# Designing a minibinder against a Deinococcus HEPN domain protein

The target was a HEPN domain-containing protein from Deinococcus.

Target sequence: MGNKHAHVEKAQRNEAALSRFNFEPDLYEWYITVSFYASVHWLRAFLAVGGRGLREEVHYDQFPHQVREVYRAHFGQNAQAAETALNAFQIIKKLSQRARYGCESPAWYARETGTADAALKTVRDFVTGHGVEP

Starting binder sequence: SEELERLRRLRRRFLSDFKEFALSIFRKSGGDDFVERLEKFYDENIDAVDLSDEREFDRFFDEMLDILLDFFEEAERQ

The predicted pose of the binder on its target:
Amino acid sequence: MGNKHAHVEKAQRNEAALSRFNFEPDLYEWYITVSFYASVHWLRAFLAVGGRGLREEVHYDQFPHQVREVYRAHFGQNAQAAETALNAFQIIKKLSQRARYGCESPAWYARETGTADAALKTVRDFVTGHGVEP
Amino acid sequence: SEELERLRRLRRRFLSDFKEFALSIFRKSGGDDFVERLEKFYDENIDAVDLSDEREFDRFFDEMLDILLDFFEEAERQ
Repeated sequence: MGNKHAHVEKAQRNEAALSRFNFEPDLYEWYITVSFYASVHWLRAFLAVGGRGLREEVHYDQFPHQVREVYRAHFGQNAQAAETALNAFQIIKKLSQRARYGCESPAWYARETGTADAALKTVRDFVTGHGVEP
Repeated sequence: SEELERLRRLRRRFLSDFKEFALSIFRKSGGDDFVERLEKFYDENIDAVDLSDEREFDRFFDEMLDILLDFFEEAERQ
């Protein structure tokens, strides 16, 4: 319970802060980046519930393998819900990299804060729907 | 390699930009304690962190973000 609750708390903390970044286009790179880290903490919370040892401490490049493994062990062989969440996670991960390191237009930032928001919601809903309560 | 050095420069620029953003918020809002806290953390650690290592970058950013979020949470209590 300790690591799960710590990651839920971090995820919620990051999400609560998003409203501080969403009222000016100059802030959208931070919005997208914070959204990504919230999603990482949500998935770490999922891994903490379903795993033993340090599963939730692996680098997020291992999350596709680890999330599928935990899902299949605890929720069933048909991992479509996990695939949907992992696709959303990859979307927000790529958006975060572009927001941090790319030369993107103000129109891109304005549009993609909405995309990041939807992707984060998908990850959160998966995690909270599968044994991790806020 | 040249790719790793480019990554270090991009990540350092991102962290520096975030620092200046957070400092601008603290200075506008009477957050002098938070200015000191963020500058101390950054100045003491930025030259030692291996910014080609994504885990070290993530941890460094997370520490900076925590300082900003502590500020937002304190401001909400007032």

Nothing here was measured at the bench: all structures and effects on binding are a model's predictions.

## Round 1: Arg11Asn + Glu36Lys

Binder Arg11, in helix 1, lay against target Tyr101 and hydrogen-bonded to it, while Glu36, in helix 2, had no lasting target contact. The pair was flagged as probably leaving affinity unchanged, so the starting design remained the incumbent, the best so far. Asn11 only grazed target Arg100 and Tyr101, suggesting that the arginine's contacts were dispensable.

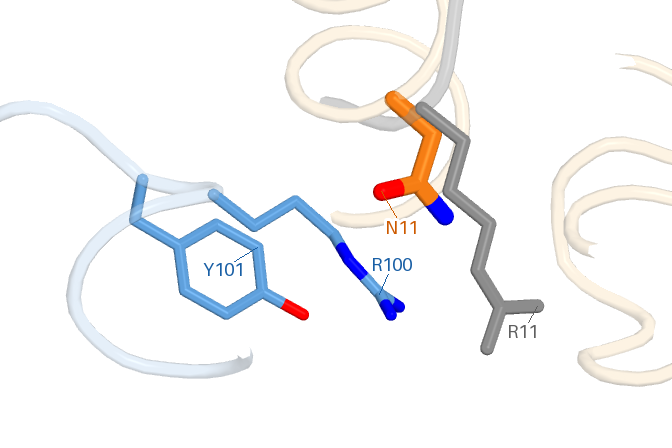
Arg11Asn near target Arg100 and Tyr101, with the old side chain gray, the new one orange and target residues blue. Here and below, any dashes link polar atoms that lie close in one sampled model; the discussion ignores those that don't recur across predictions.

## Round 2: Arg55Glu + Phe72Leu

In binder helix 3, Arg55 rested on target His59 and Phe72 on target Arg20. Owing to these replacements, the modelled complex weakened, and both were dropped. The new residues kept the same partners, so the contacts did not explain the loss.

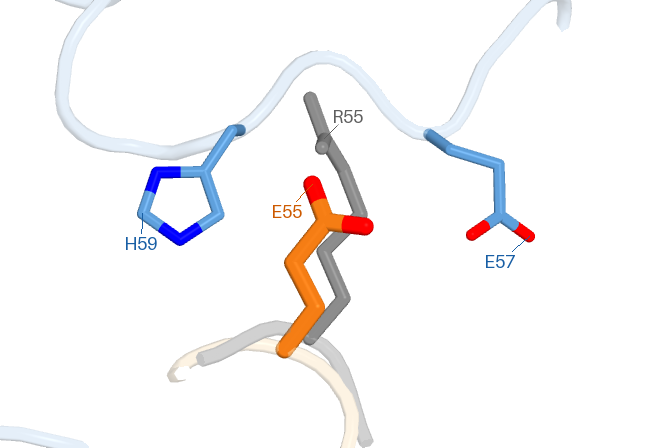
Arg55Glu beside target Glu57 and His59.

## Round 3: Arg11Asn + Phe21Val

Binder Arg11 touched target Tyr101, while the binder's Phe21, further along helix 1, met the target's Phe21, Leu27 and Trp30. Checked in silico, the pair looked like an upgrade and became the incumbent.

This time Asn11 kept both the packing and the hydrogen bond with target Tyr101. Val21 touched only target Trp30, while binder Phe72 gained target Phe21 and binder Glu54 lost target Tyr60. The smaller valine may have let the helices settle differently, though neither replacement was tested alone.

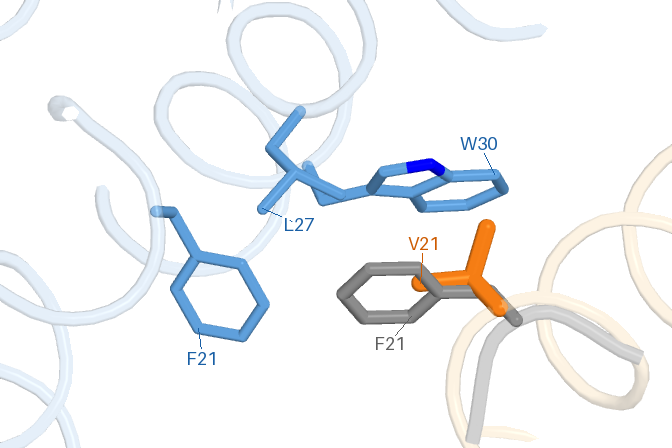
Binder Phe21Val with target Phe21, Leu27 and Trp30.

## Round 4: Phe14Met

Binder Phe14, in helix 1, nestled among target Trp30, Thr33 and Arg100. For this binder, methionine was predicted to hinder binding and was rejected. Met14 lost target Thr33, and binder Asp17 and Val21 came away from target Trp30. A flexible chain probably filled this site less well than a flat ring.

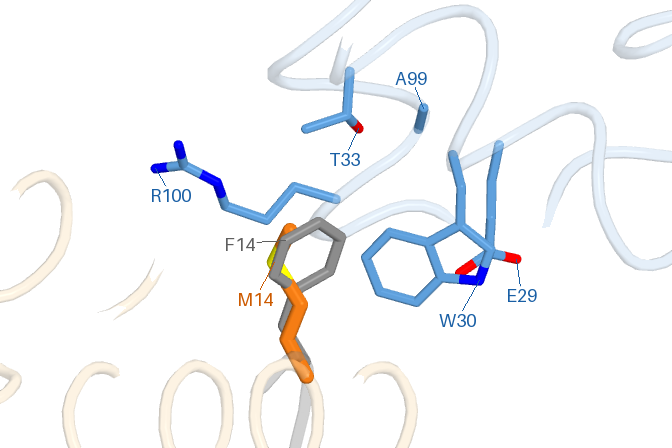
Phe14Met among target Trp30, Thr33 and Arg100.

## Round 5: Phe14Tyr + Phe57Gln

Binder Phe14 shared target Arg100 with Phe57 of helix 3. The pair drew a flag for possible affinity loss, and the incumbent stayed. Tyr14 traded packing on target Thr33 for a hydrogen bond, and Gln57 did likewise at target Arg100. Polar groups must shed water to form such bonds, a cost these may not have repaid.

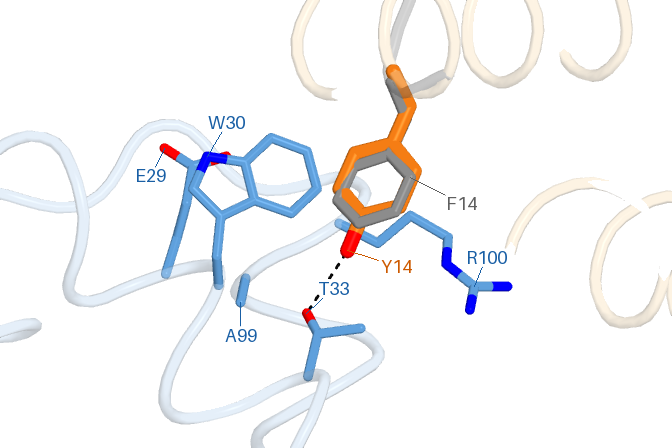
Phe14Tyr with target Trp30, Thr33 and Arg100.

## Round 6: Glu54Gln + Leu69Glu

In binder helix 3, Glu54 touched target His59 near the similarly charged target Asp61, and Leu69 leaned on target Arg13. With both replaced, the modelled complex held about as before, and neither was kept.

Gln54 hydrogen-bonded to target Tyr60. Glu69 formed salt bridges with target Lys10 and Arg13 and bonded to the backbone of target Asn14, while binder Phe72 lost target Phe21. The extra polar contacts apparently brought no net gain.

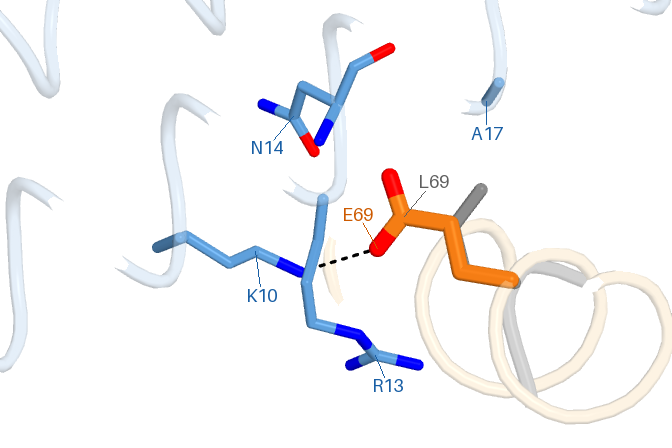
Leu69Glu near target Lys10, Arg13 and Asn14.

## Round 7: Phe14His + Arg59Lys

Binder Phe14 sat against target Trp30, Thr33 and Arg100, whereas Arg59, in helix 3, had no regular target partner. The computational check pointed to a downgrade, so the pair was discarded. His14 hydrogen-bonded to target Glu29 but lost Thr33, and Lys59 stayed unengaged. The smaller, more polar ring was plausibly a poorer fit.

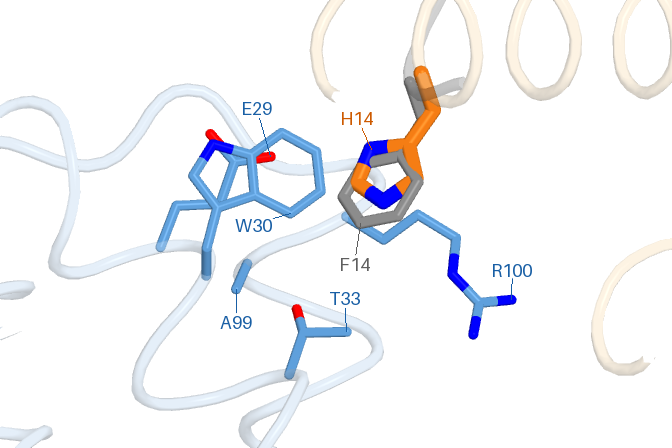
Phe14His beside target Glu29, Trp30, Thr33 and Arg100.

## Round 8: Glu54Lys

Binder Glu54 lay on target His59, close to the negative charge of target Asp61. Reversing its charge was predicted to be binding-neutral, leaving the incumbent in place. Lys54 kept the histidine contact and formed a salt bridge with the aspartate, but water may have screened these charges too well for it to matter.

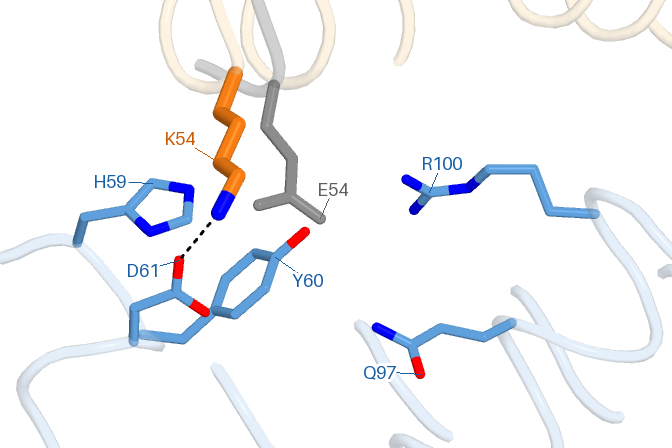
Glu54Lys near target His59, Tyr60 and Asp61.

## Round 9: Leu65Asp + Phe72His

Along binder helix 3, Leu65 touched target Val34, and Phe72 covered target Ala17, Arg20 and Phe21. The model flagged a large affinity loss, and both replacements were dropped. Asp65 merely brushed the target, and His72 retained only target Phe21. Lost nonpolar packing and a charge placed near valine were likely contributors.

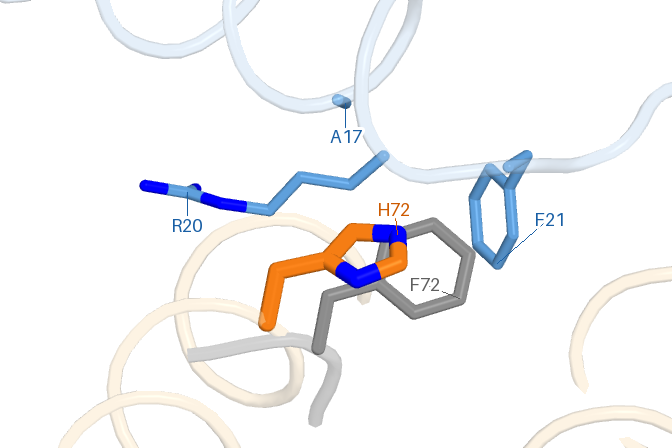
Phe72His with target Ala17, Arg20 and Phe21.

## Round 10: Phe57Ala + Phe61Trp

Binder Phe57 rested on target Arg100, and Phe61, a turn along helix 3, on target Thr33 and Tyr37. Owing to this pair, the predicted complex weakened sharply, and the incumbent stood. Ala57 lost contact with the target, while Trp61 added target Trp30. Removing one ring may have left a gap, or enlarging the other may have strained the fit.

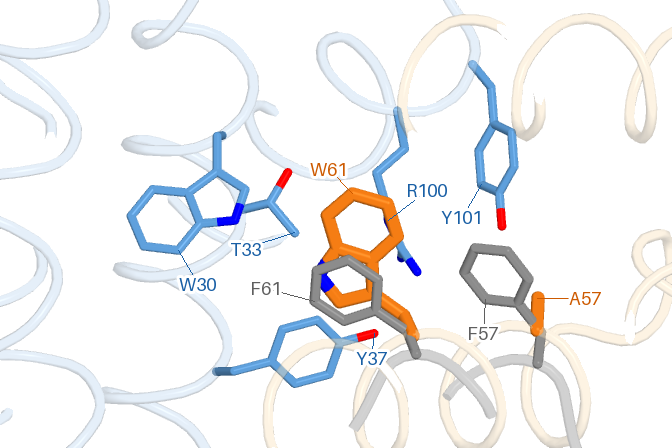
Phe57Ala + Phe61Trp facing target Trp30, Thr33, Tyr37 and Arg100.

## Round 11: Arg6Glu + Ile25Phe

Neither Arg6 nor Ile25, toward opposite ends of binder helix 1, touched the target consistently. In silico, the pair looked like an improvement, and it became the incumbent. Glu6 remained out of contact, but Phe25 reached target Arg20 and Phe21. The ring probably extended the packed surface, although the charge reversal could also have contributed.

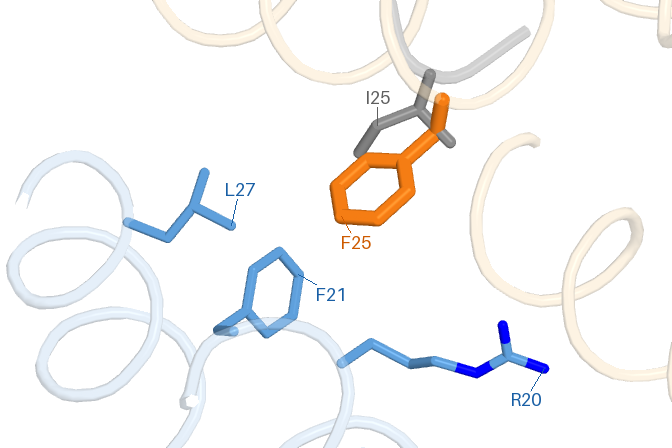
Ile25Phe near target Arg20, Phe21 and Leu27.

## Round 12: Leu10Met + Leu65Tyr

Binder Leu10, in helix 1, met target Tyr101, and binder Leu65 met target Val34. For this binder, the replacements were predicted to hinder binding severely and were rejected. Both contacts survived and Tyr65 added target Asn14, but binder Leu68 lost target Phe21. The bulky tyrosine may have disturbed neighbouring packing, though its effect was not isolated.

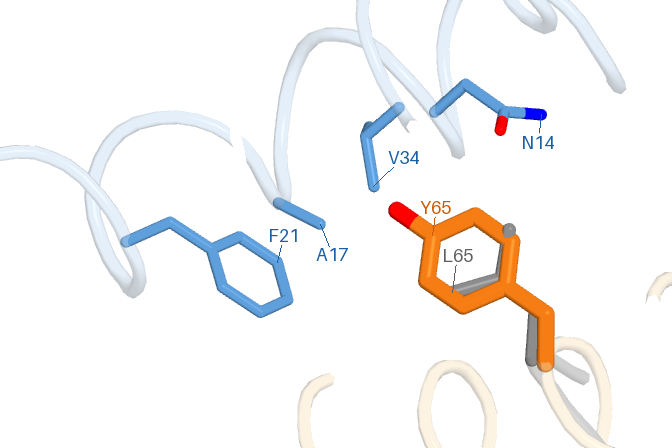
Leu65Tyr among target Asn14, Phe21 and Val34.

## Round 13: Glu54Asp

Binder Glu54 rested against target His59. Shortening it was flagged as making little likely difference to affinity, so the incumbent stayed. Asp54 kept that contact and sat near target Asp61, while binder Arg55 bonded to the backbone of target Glu57. Position 54 seemed tolerant of both length and charge.

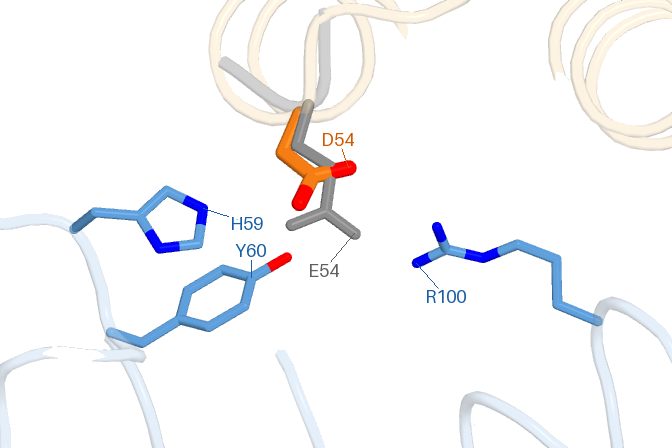
Glu54Asp beside target His59, Tyr60 and Arg100.

## Round 14: Leu69Asp + Asp70Gln

Both helix 3 residues engaged target Arg13, Leu69 by packing and Asp70 through a salt bridge. The replacements left the modelled complex much weaker and were discarded.

Asp69 formed its own bridge to target Arg13, but Gln70 disengaged and binder Glu73 lost its bridge to that arginine. Binder Leu65 and Asn11 also lost their packing on target Val34 and Tyr101, respectively. One new charge pair apparently could not replace the wider network.

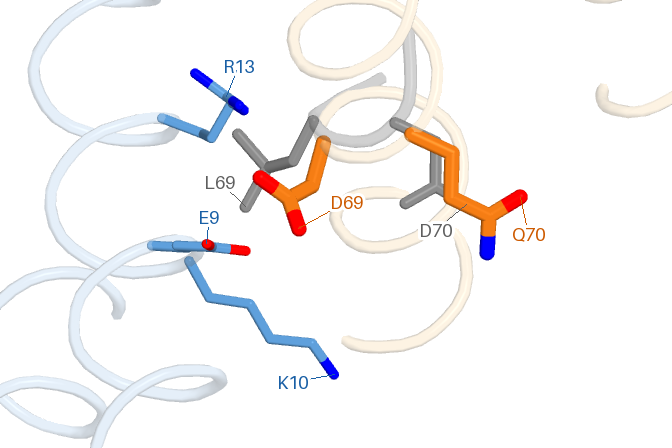
Leu69Asp + Asp70Gln near target Glu9, Lys10 and Arg13, with the old binder overlaid on the new pose.

## Round 15: Phe14Tyr + Phe72Gln

Binder Phe14 contacted target Trp30, Thr33 and Arg100, and binder Phe72 lay across target Ala17 and Arg20. Checked computationally, the pair looked like a major downgrade and was not kept.

Tyr14 again hydrogen-bonded to target Thr33, and Gln72 to target Arg20 and the Ala16 backbone. Binder Leu68 lost target Phe21, and binder Glu76 lost its bridge to target Arg20. Despite some new packing elsewhere, hydrogen bonds again seemed a poor substitute for phenylalanine's contacts.

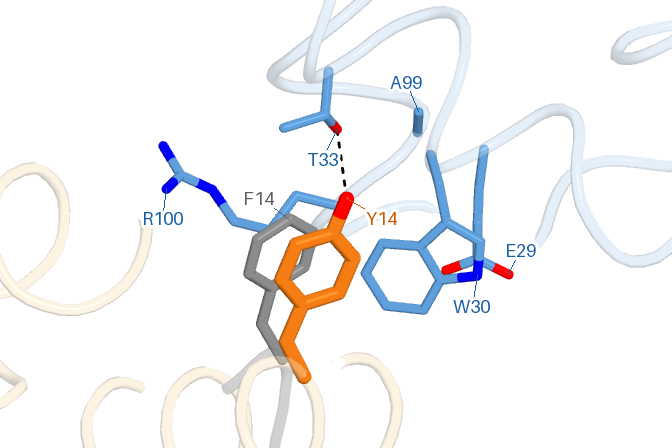
Phe14Tyr among target Glu29, Trp30, Thr33 and Arg100.

## Round 16: Asp62Glu

Binder Asp62, in helix 3, formed a salt bridge with target Lys10. For this binder, glutamate was predicted to help binding, and it joined the incumbent. Glu62 gave up the bridge to lie against target Tyr37 and His41, hydrogen-bonding to the histidine. With the charge unchanged, the benefit probably came from the reach of one extra methylene group.

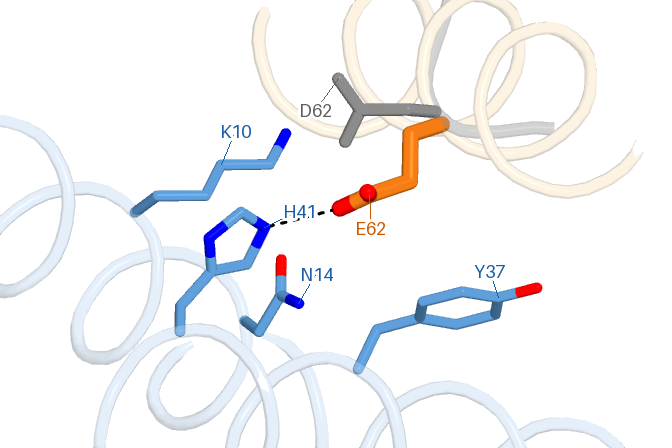
Asp62Glu with target Lys10, Tyr37 and His41.

## Round 17: Asp58Met

Binder Asp58, in helix 3, sat against target Tyr37 and Tyr60 and hydrogen-bonded to both. The replacement was flagged for a steep predicted affinity loss and rejected. Met58 touched target Tyr37, Val40 and His41 but made neither bond, and binder Asn11 moved from target Tyr101 to Arg100. Here, nonpolar bulk apparently could not replace a well-placed carboxylate.

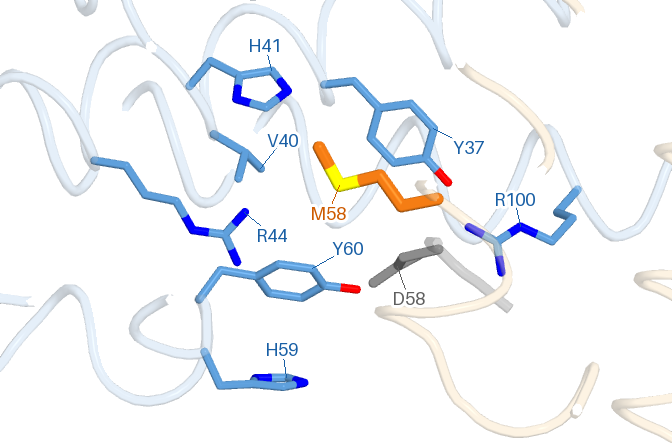
Asp58Met among target Tyr37, Val40, His41 and Tyr60.

## Round 18: Phe57Lys + Leu65Ile

Binder Phe57 leaned on target Arg100, and binder Leu65 on target Val34. Owing to the pair, the computed complex weakened greatly, so the incumbent remained. Lys57 hydrogen-bonded to target Tyr37 but brought positive charge close to target Arg100, while Ile65 only skimmed the surface. Repulsion, looser packing or both could have been responsible.

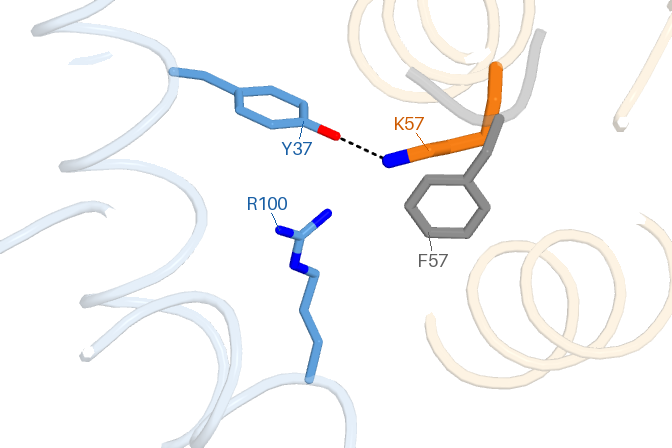
Phe57Lys beside target Tyr37 and Arg100.

## Round 19: Phe25Val

In the incumbent, binder Phe25 only lightly touched target Arg20, Phe21 and Leu27. In silico, valine looked like a downgrade, and phenylalanine stayed. Val25 made no lasting contact, and binder Phe72 lost target Ala17. The ring at position 25 may have mattered partly by supporting that nearby packing.

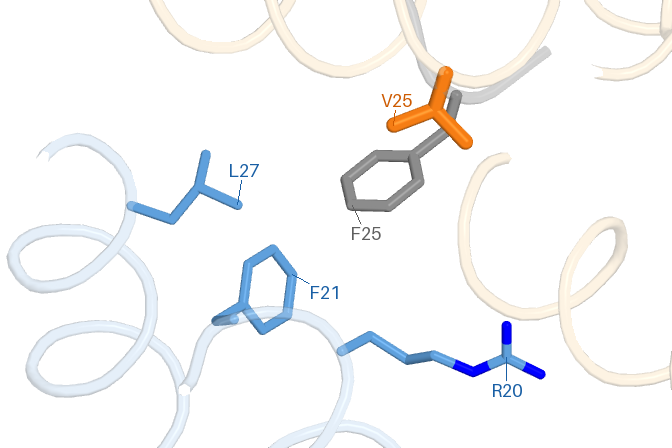
Phe25Val near target Arg20, Phe21 and Leu27.

## The final design and what the target wants

The best design came from round 16 and carried Arg6Glu + Arg11Asn + Phe21Val + Ile25Phe + Asp62Glu. Its predicted binding was far better than that of the starting design.

Final binder sequence: SEELEELRRLNRRFLSDFKEVALSFFRKSGGDDFVERLEKFYDENIDAVDLSDEREFDRFFEEMLDILLDFFEEAERQ

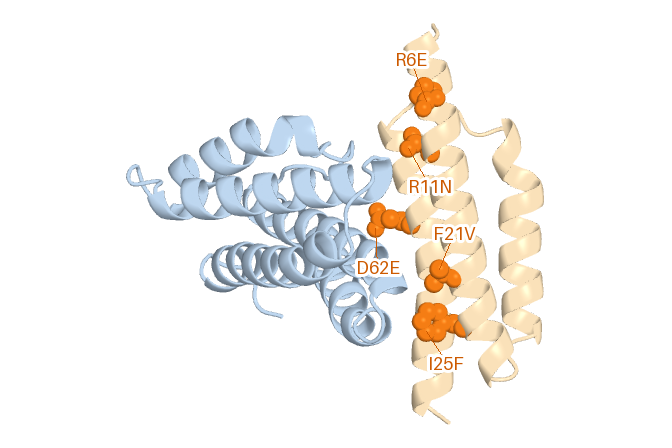
The final complex, with the target pale blue, the binder pale orange and side chains that differ from the start as orange spheres.

The predictions favored a nonpolar face spanning binder helices 1 and 3. Single replacements supported Phe14, against target Trp30, Thr33 and Arg100, and Phe25, near target Arg20 and Phe21. Paired replacements suggested keeping binder Phe57 on target Arg100, Phe61 on target Thr33 and Tyr37, Leu65 on target Val34, and Phe72 across target Ala17, Arg20 and Phe21, with a compact Val21 beside target Trp30.

They also favored precisely placed acids: binder Asp58 for target Tyr37 and Tyr60, and the longer Glu62 for target His41. Binder Asp66, Asp70 and Glu73 surrounded target Arg13, though none was tested alone. Binder position 54 tolerated every side chain tried.

The modelled results argued against shrinking the rings at binder positions 14, 25, 57 and 72, adding polarity at 14, 57 or 72, reshaping Leu65 or removing the Asp58 carboxylate. A new hydrogen bond or salt bridge was not, by itself, a reliable sign of better predicted binding.